Reading a minibinder's interface with NirD

The surface the binder covers is a patch of beta strands, bordered by loops and a short helix, on NirD, the small subunit of nitrite reductase from Mycobacteriales. All the structures and outcomes here are model predictions; none comes from an experiment.

Target: MTVVDTPAVGSREHTMSDARRNTVADGRLEWTSACSLRHLIPGRGVAVLLRGGEQVALFLLEDGSLRALGNIDPYGNAAVMSRGLVGDRGGEPTVASPLLKQVFSLIDGRCLDDESVRLPVYDVRVWGGVVQVHSVLRRTSA

Starting minibinder, 75 residues: MLIIEIEKVEEGVYLVFVRDGDDQKLIVAEFDEEEKELIVYAAGFKSKSMKEAVKKLVKVLKKDYPDVPIKIKEV

Modelled complex:
Amino acid sequence: MTVVDTPAVGSREHTMSDARRNTVADGRLEWTSACSLRHLIPGRGVAVLLRGGEQVALFLLEDGSLRALGNIDPYGNAAVMSRGLVGDRGGEPTVASPLLKQVFSLIDGRCLDDESVRLPVYDVRVWGGVVQVHSVLRRTSA
Amino acid sequence: MLIIEIEKVEEGVYLVFVRDGDDQKLIVAEFDEEEKELIVYAAGFKSKSMKEAVKKLVKVLKKDYPDVPIKIKEV
């Protein structure tokens, strides 16, 4: 087991040379409030603007879990994923783009029919009844 | 049907939930301690329903914080 890996590709949050990025103890600068949990409807998405300008599609699933991925459909280059059709394949939760019908995993963002395509995924938490999405933007991998 | 709900979730932090048919969007406004202003994050949402939501939010912000400047990020 290698204890010292290079930082994750495209990530600088865990490198020692970039300690400046670990700046907020209370988490408000790293987390964007998205909605009150009571506003979410299982199986439906909401589009959220993060502080850095990235649009995120946030979904509440039937099992109560929360998932978030990029709102830009990479095939149509349009911000529509929050209006996508939620489903599953073999128990893995998915969302299908409303435009071009490609299906993406809500777990890791991969396109199920084209493993070369992946949407960014975002951490989600509930704090004080408010759903929050991680607001510090990482470079997305396609 | 257009639904606009504005919620103050803590001092200086507001959420605006907008439902317009099957389309659901959220915008946030929060106080920026460094700039001493309220910032409304609405860039990228340019529909009539979102413009109406921002207008309603600004009225609430001016009522709650009459002496604090409001900056809207692209409406």
């Amino acid at each position: 087991m290698t204890v010292v890996d290079t930082p994750a590709v495209g990530s600088r949050e865990h490198t020692m040379s970039d300690a400046r990025r670990n700046t907020v103890a209370d988490g408000r600068l790293e987390w964007t409030s998205a909605c009150s949990l009571r506003h979410l409807i299982p199986g439906r998405g909401v589009a959220v603007l993060l502080r850095g300008g990235e649009q995120v599609a946030l979904f509440l699933l039937e099992d109560g879990s929360l998932r978030a991925l990029g709102n830009i459909d990479p095939y149509g280059n349009a911000a529509v994923m929050s209006r996508g059709l939620v489903g599953d394949r073999g128990g893995e939760p998915t969302v299908a783009s409303p435009l071009l019908k490609q299906v993406f995993s809500l777990i890791d963002g991969r396109c199920l029919d084209d493993e070369s395509v992946r949407l960014p995924v975002y951490d989600v938490r509930v704090w004080g009844g408010v759903v929050q999405v991680h607001s510090v933007l990482r470079r997305t991998s396609a | 049907m257009l639904i606009i709900e504005i919620e103050k979730v803590e001092e200086g932090v507001y959420l605006v939930f907008v439902r317009d048919g099957d389309d659901q969007k959220l915008i946030v406004a929060e106080f920026d301690e460094e700039e001493k202003e309220l910032i409304v994050y609405a860039a990228g949402f340019k529909s009539k329903s979102m413009k109406e939501a921002v207008k309603k939010l600004v009225k609430v912000l001016k009522k709650d914080y009459p002496d604090v400047p409001i900056k809207i990020k692209e409406v």

Each round mutates the binder and compares it with the current lead, initially this starting design, which has no reliable docked position.

1. E5D and E7K shorten one acid and reverse another's charge in binder strand 1, where there are no dependable contacts yet. Given these mutations, the variant is expected to bind less well than the current lead. It still doesn't dock convincingly, so contacts offer no explanation.

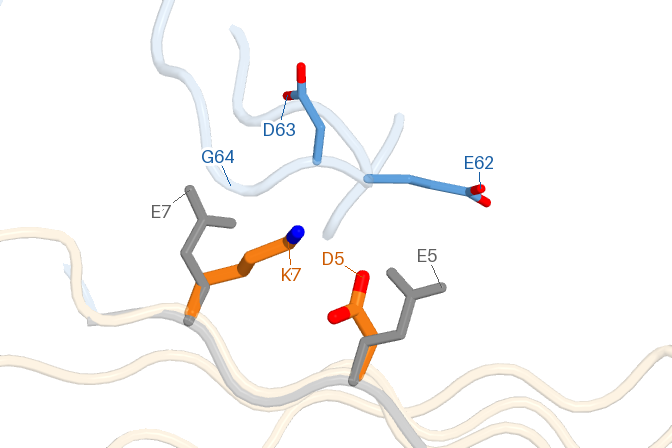
E5D and E7K near target E62, D63 and G64, with the old binder laid onto the new pose; old side chains are gray, new ones orange and target residues blue. Only one of the repeated predictions is pictured each time, with dashes for its possible hydrogen bonds; some don't hold up in repeat predictions, and the text doesn't count them.

2. V28N in strand 3 and V75A at the C-terminus replace two valines with no established partners. The change seems to help predicted binding greatly, and this becomes the current lead. The binder now docks, with N28 grazing target T32, S33, A34 and L49, and A75 resting on target L49. Removing branched side chains may let it settle, but neither mutation can take the credit alone.

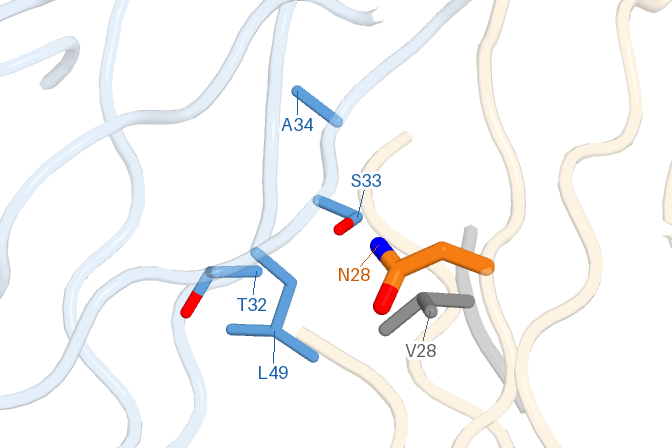
V28N beside target T32, S33, A34 and L49.

3. N28F enlarges that lightly touching asparagine, and K73L replaces a strand 5 lysine that brushes target L49 and R51. Together they make predicted binding far worse. F28 presses against target T32, S33 and R51, L73 just reaches target L49, and the binder shifts. The ring may be too large for the spot.

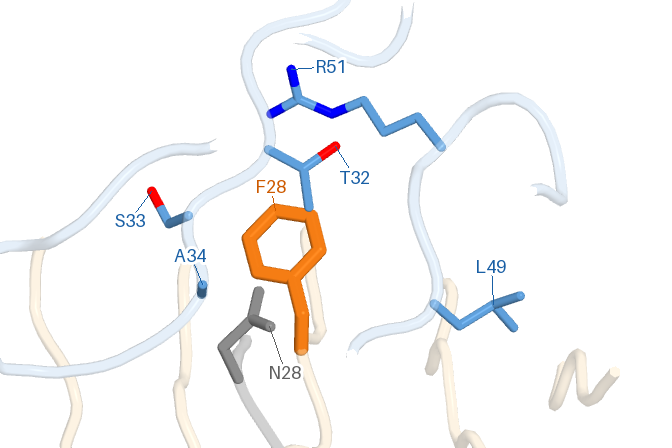
N28F with target T32, S33, A34, L49 and R51.

4. N28V restores the valine, A43E replaces a strand 4 alanine lying against target A47 and Q55, and G44E alters a loop residue with no regular partner. Compared with the current lead, the trio is predicted to reduce affinity sharply. Reliable docking disappears. Burying a charge at binder position 43 is one plausible cause, and losing N28 is another.

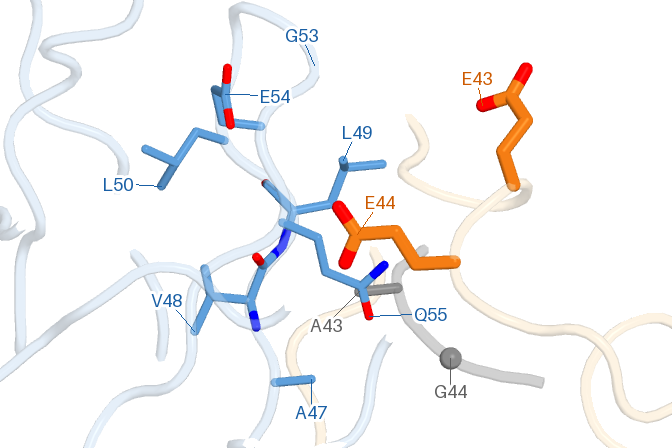
A43E and G44E laid onto the earlier pose, with target A47, V48, L49, L50, G53, E54 and Q55.

5. A43Y puts a ring at that same spot, A75V enlarges the alanine on target L49, and E37K changes a strand 4 residue with no lasting contact. According to the prediction, this variant binds far worse than the current lead. Again it has no convincing pose, possibly because both alanine sites are now crowded.

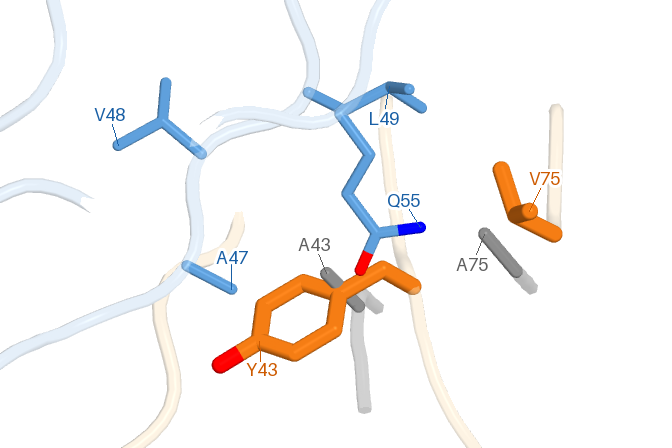
A43Y and A75V with target A47, V48, L49 and Q55.

6. E5D shortens a glutamate that forms a salt bridge with target R38 and a hydrogen bond to target H39, while E34Q changes a noncontacting loop residue. Given this pair, binding is expected to fall short of the current lead's. D5 keeps the hydrogen bond but loses the salt bridge, probably for lack of reach. Binder A75 also leaves target L49.

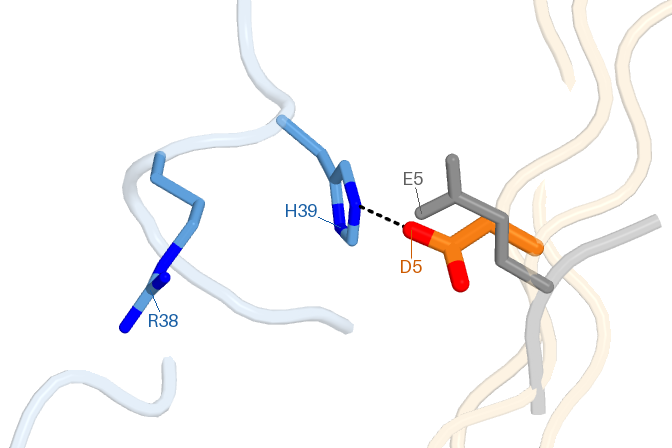
E5D beside target R38 and H39.

7. F17K replaces a strand 2 ring on target H39, Y41L replaces a strand 4 ring on target L49, L50 and R51, and D32E lengthens a noncontacting acid. The combination seems to hurt predicted binding. K17 and L41 keep those partners and E32 pairs with target R51, but the binder moves and its E5 loses target R38 and H39. The new contacts apparently don't compensate.

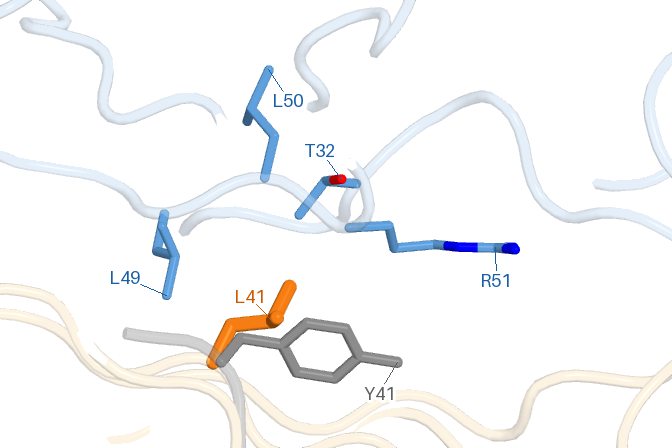
Y41L with target T32, L49, L50 and R51.

8. A43Y now comes alone, replacing the alanine against target A47 and Q55. It makes the modelled binding worse. Y43 gives up both partners and only skims target L49, suggesting the ring doesn't fit. The drop is smaller than in round 5, so the other mutations probably contributed there.

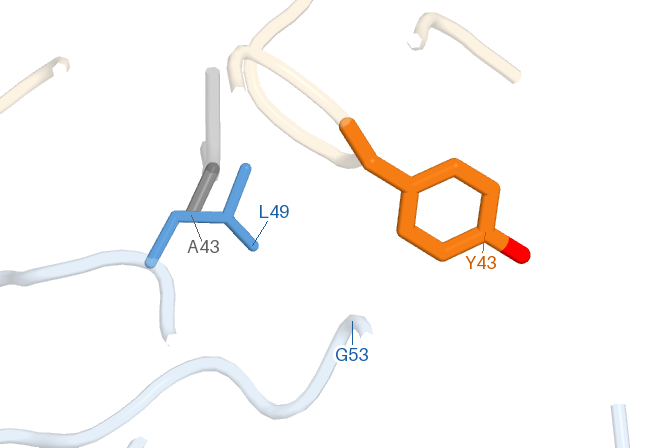
A43Y near target L49 and G53, with the old binder laid onto the new pose.

9. L26A trims a strand 3 leucine that sits on target C35 and V46. This mutation is predicted to enhance affinity greatly, and it joins the current lead. A26 forms a backbone-to-backbone hydrogen bond with target A47, while binder F17 gains target V46 and binder D23 settles on target R83. The leucine was probably a spacer, keeping the strands from pairing closely.

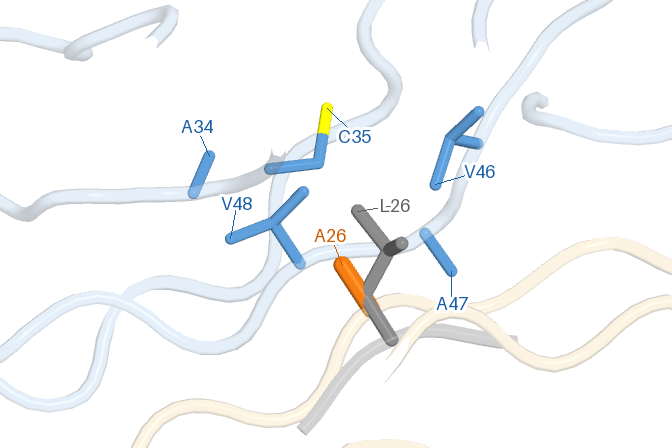
L26A with target A34, C35, V46, A47 and V48.

10. E7W removes an acid bonded to target S36 and R38, E30W removes one paired with target R51, and D22E lengthens a loop residue grazing target R44 and R83. According to the prediction, the variant binds worse than the current lead. W7 lies on target S36 and H39, W30 lies on target R51, and E22 makes a backbone hydrogen bond to target R44. Aromatic packing seems a poor trade for the salt bridges.

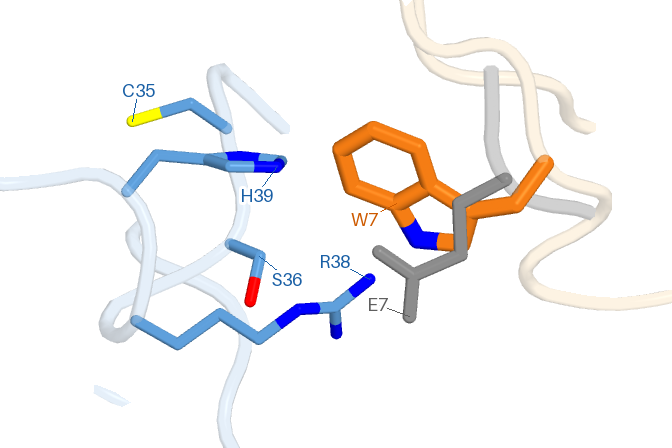
E7W with target C35, S36, R38 and H39.

11. L15F enlarges a strand 2 leucine touching target S33, C35 and V130. Given L15F, the variant is expected to roughly match the current lead, which stays. The ring adds target A34 and S36, but binder F17 loses target V46, so the changes may cancel.

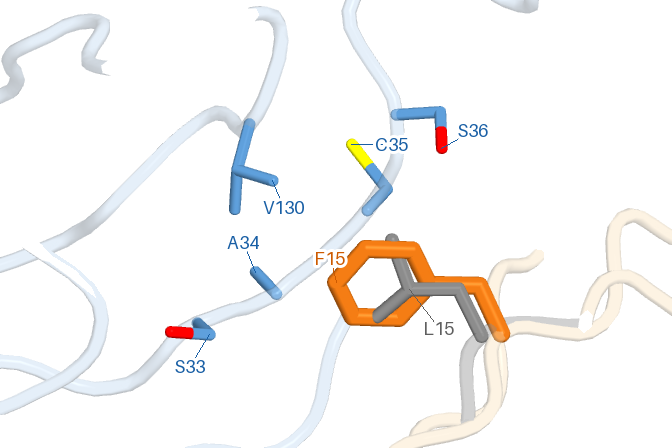
L15F with target S33, A34, C35, S36 and V130.

12. V9I extends a strand 1 residue on target V130, A43V enlarges the alanine on target A47 and Q55, and K55E changes a noncontacting residue in the binder's helix. The set seems to help predicted binding, and all three enter the current lead. I9 keeps its partner, E55 makes no regular contact, and V43 adds target V48 and L49. Valine may fill a space too small for tyrosine, though it isn't tested alone.

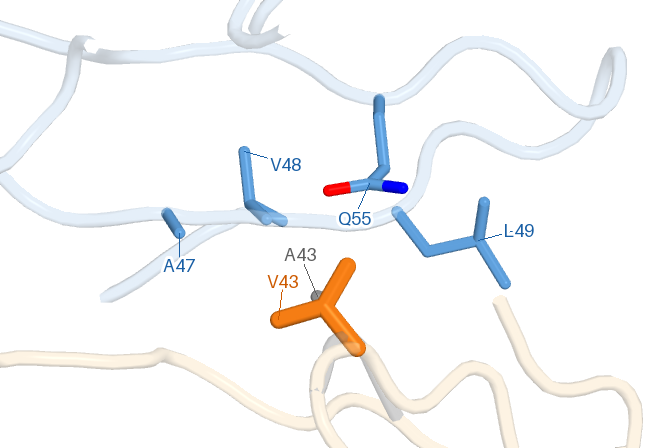
A43V with target A47, V48, L49 and Q55.

13. Q24M replaces a strand 3 glutamine that lies on target R44 and V46 and hydrogen-bonds to the backbones of target G45 and A47. With it come I9E, on target V130, and A42L, at the edge of target L49. Modelled binding is about the same, so the current lead stands. M24 loses the bond to target G45 but reaches target I41, perhaps an even exchange. E9 and L42 keep the old partners.

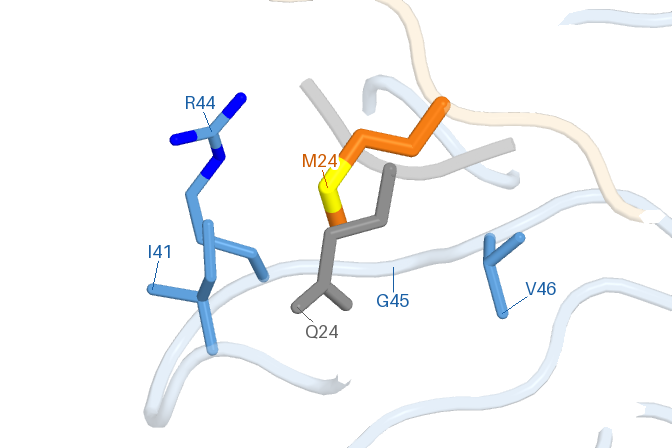
Q24M with target I41, R44, G45 and V46.

14. Y41F removes the hydroxyl from the ring on target L49 and R51. It is predicted to preserve affinity and isn't carried forward. F41 touches the same residues, so the hydroxyl looks dispensable.

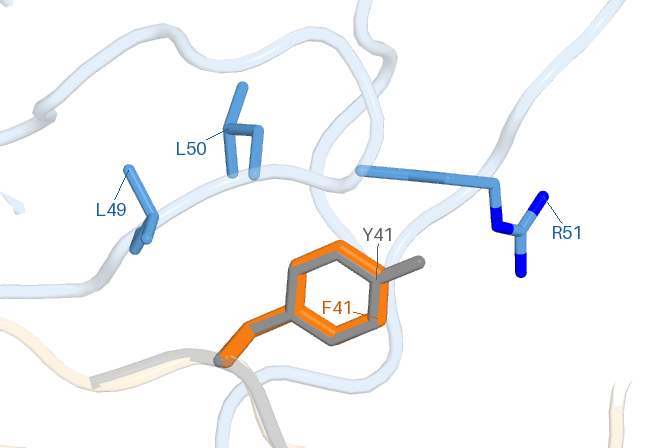
Y41F with target L49, L50 and R51.

15. Y41R replaces that ring, I9M changes the residue on target V130, and D23N neutralizes the acid against target R83. According to the prediction, this variant binds much like the current lead, which remains. R41 keeps both partners despite the like charge of target R51, presumably by using its hydrocarbon stem. N23 hydrogen-bonds to target R83, and M9 only brushes target S36 and V130.

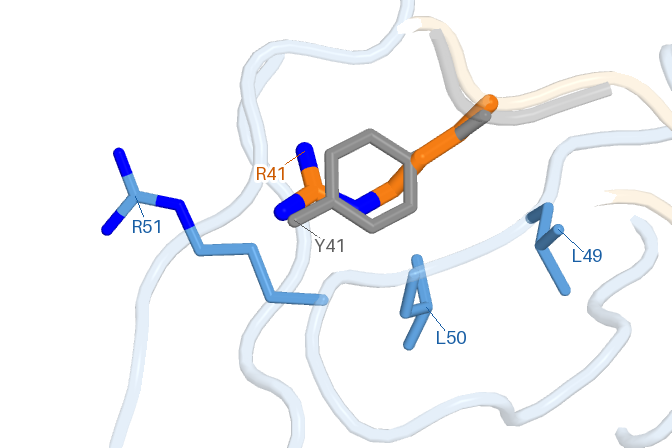
Y41R with target L49, L50 and R51.

16. E7I removes the acid bonded to target S36 and R38, and L15Y replaces the leucine on target S33, C35 and V130. Given both, the variant is expected to fall far short of the current lead. The binder shifts, leaving I7 on target H39 and Y15 hydrogen-bonded to target H39 and the S36 backbone, away from V130. Since phenylalanine was tolerated here, the hydroxyl or the lost salt bridge is a likelier cause than the ring.

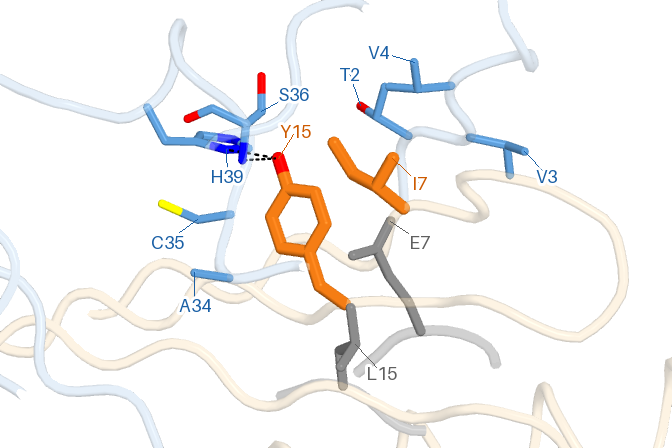
L15Y and E7I with target T2, V3, V4, A34, C35, S36 and H39.

17. A26M enlarges the alanine at target A47 and V48. N28V replaces the asparagine skimming target T32, S33, V48 and L49, and A75V replaces the alanine on target L49 and Q55. The change seems to hurt predicted binding badly. M26 keeps the backbone bond and adds target A34 and C35, but V28 and V75 both lose partners. The binder shifts and its L15 and F17 lose target V130 and V46, respectively, consistent with added bulk displacing the sheet.

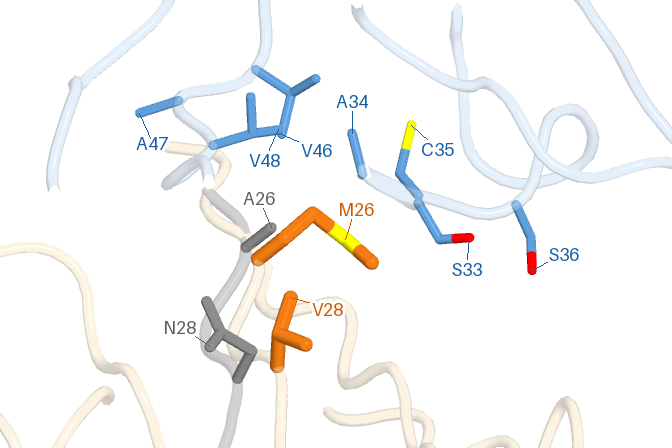
A26M and N28V with target S33, A34, C35, S36, V46, A47 and V48.

18. A26N changes the same alanine, alongside G44N and E55K at noncontacting binder positions. These make predicted binding worse. N26 retains the backbone bond but trades target V48 for A34 and C35, and binder F17 again loses target V46 as the pose moves. The backbone bond alone is apparently not enough, and side-chain size probably matters too.

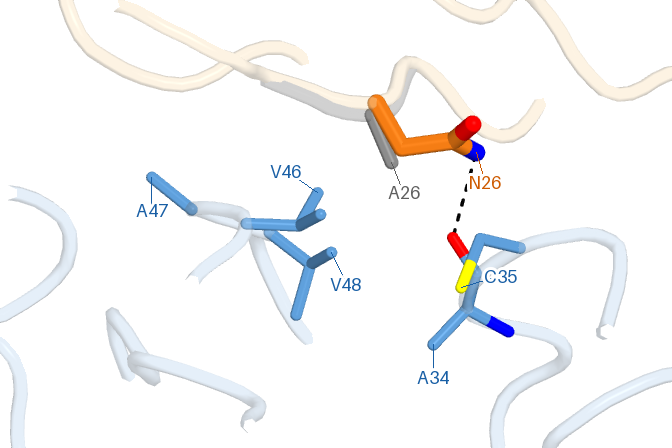
A26N with target A34, C35, V46, A47 and V48.

The best design overall comes from round 12 and carries V9I, L26A, V28N, A43V, K55E and V75A. It is predicted to bind far better than the start, with a confidently modelled interface.

Final sequence: MLIIEIEKIEEGVYLVFVRDGDDQKAINAEFDEEEKELIVYAVGFKSKSMKEAVEKLVKVLKKDYPDVPIKIKEA

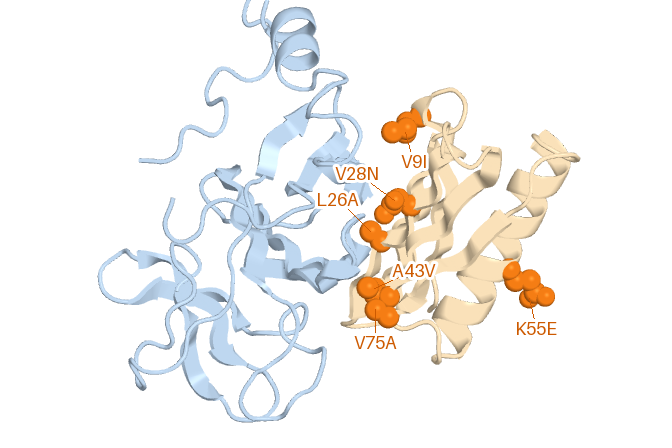
The final complex, with the target pale blue, the binder pale orange and side chains that differ from the start shown as orange spheres.

So what does NirD want? The predictions favor a binder strand pairing with the backbone of target A47 through positions 24 and 26, with alanine at 26 as the clearest single gain. Nearby, they favor a compact hydrophobic residue at binder 43, and the N28 and A75 pair around target L49. Binder L15 and F17 supply hydrophobic contact with target C35, V130 and V46.

Around the edge, the predictions favor glutamates at binder 5 and 7 for target R38, and at 30 for target R51, although these were only changed in combinations. Binder positions 9 and 41 look more forgiving. The things to avoid are larger side chains at binder 26, rings at 28 or 43, restoring the valines at 28 and 75, and trading the edge salt bridges for hydrophobic bulk.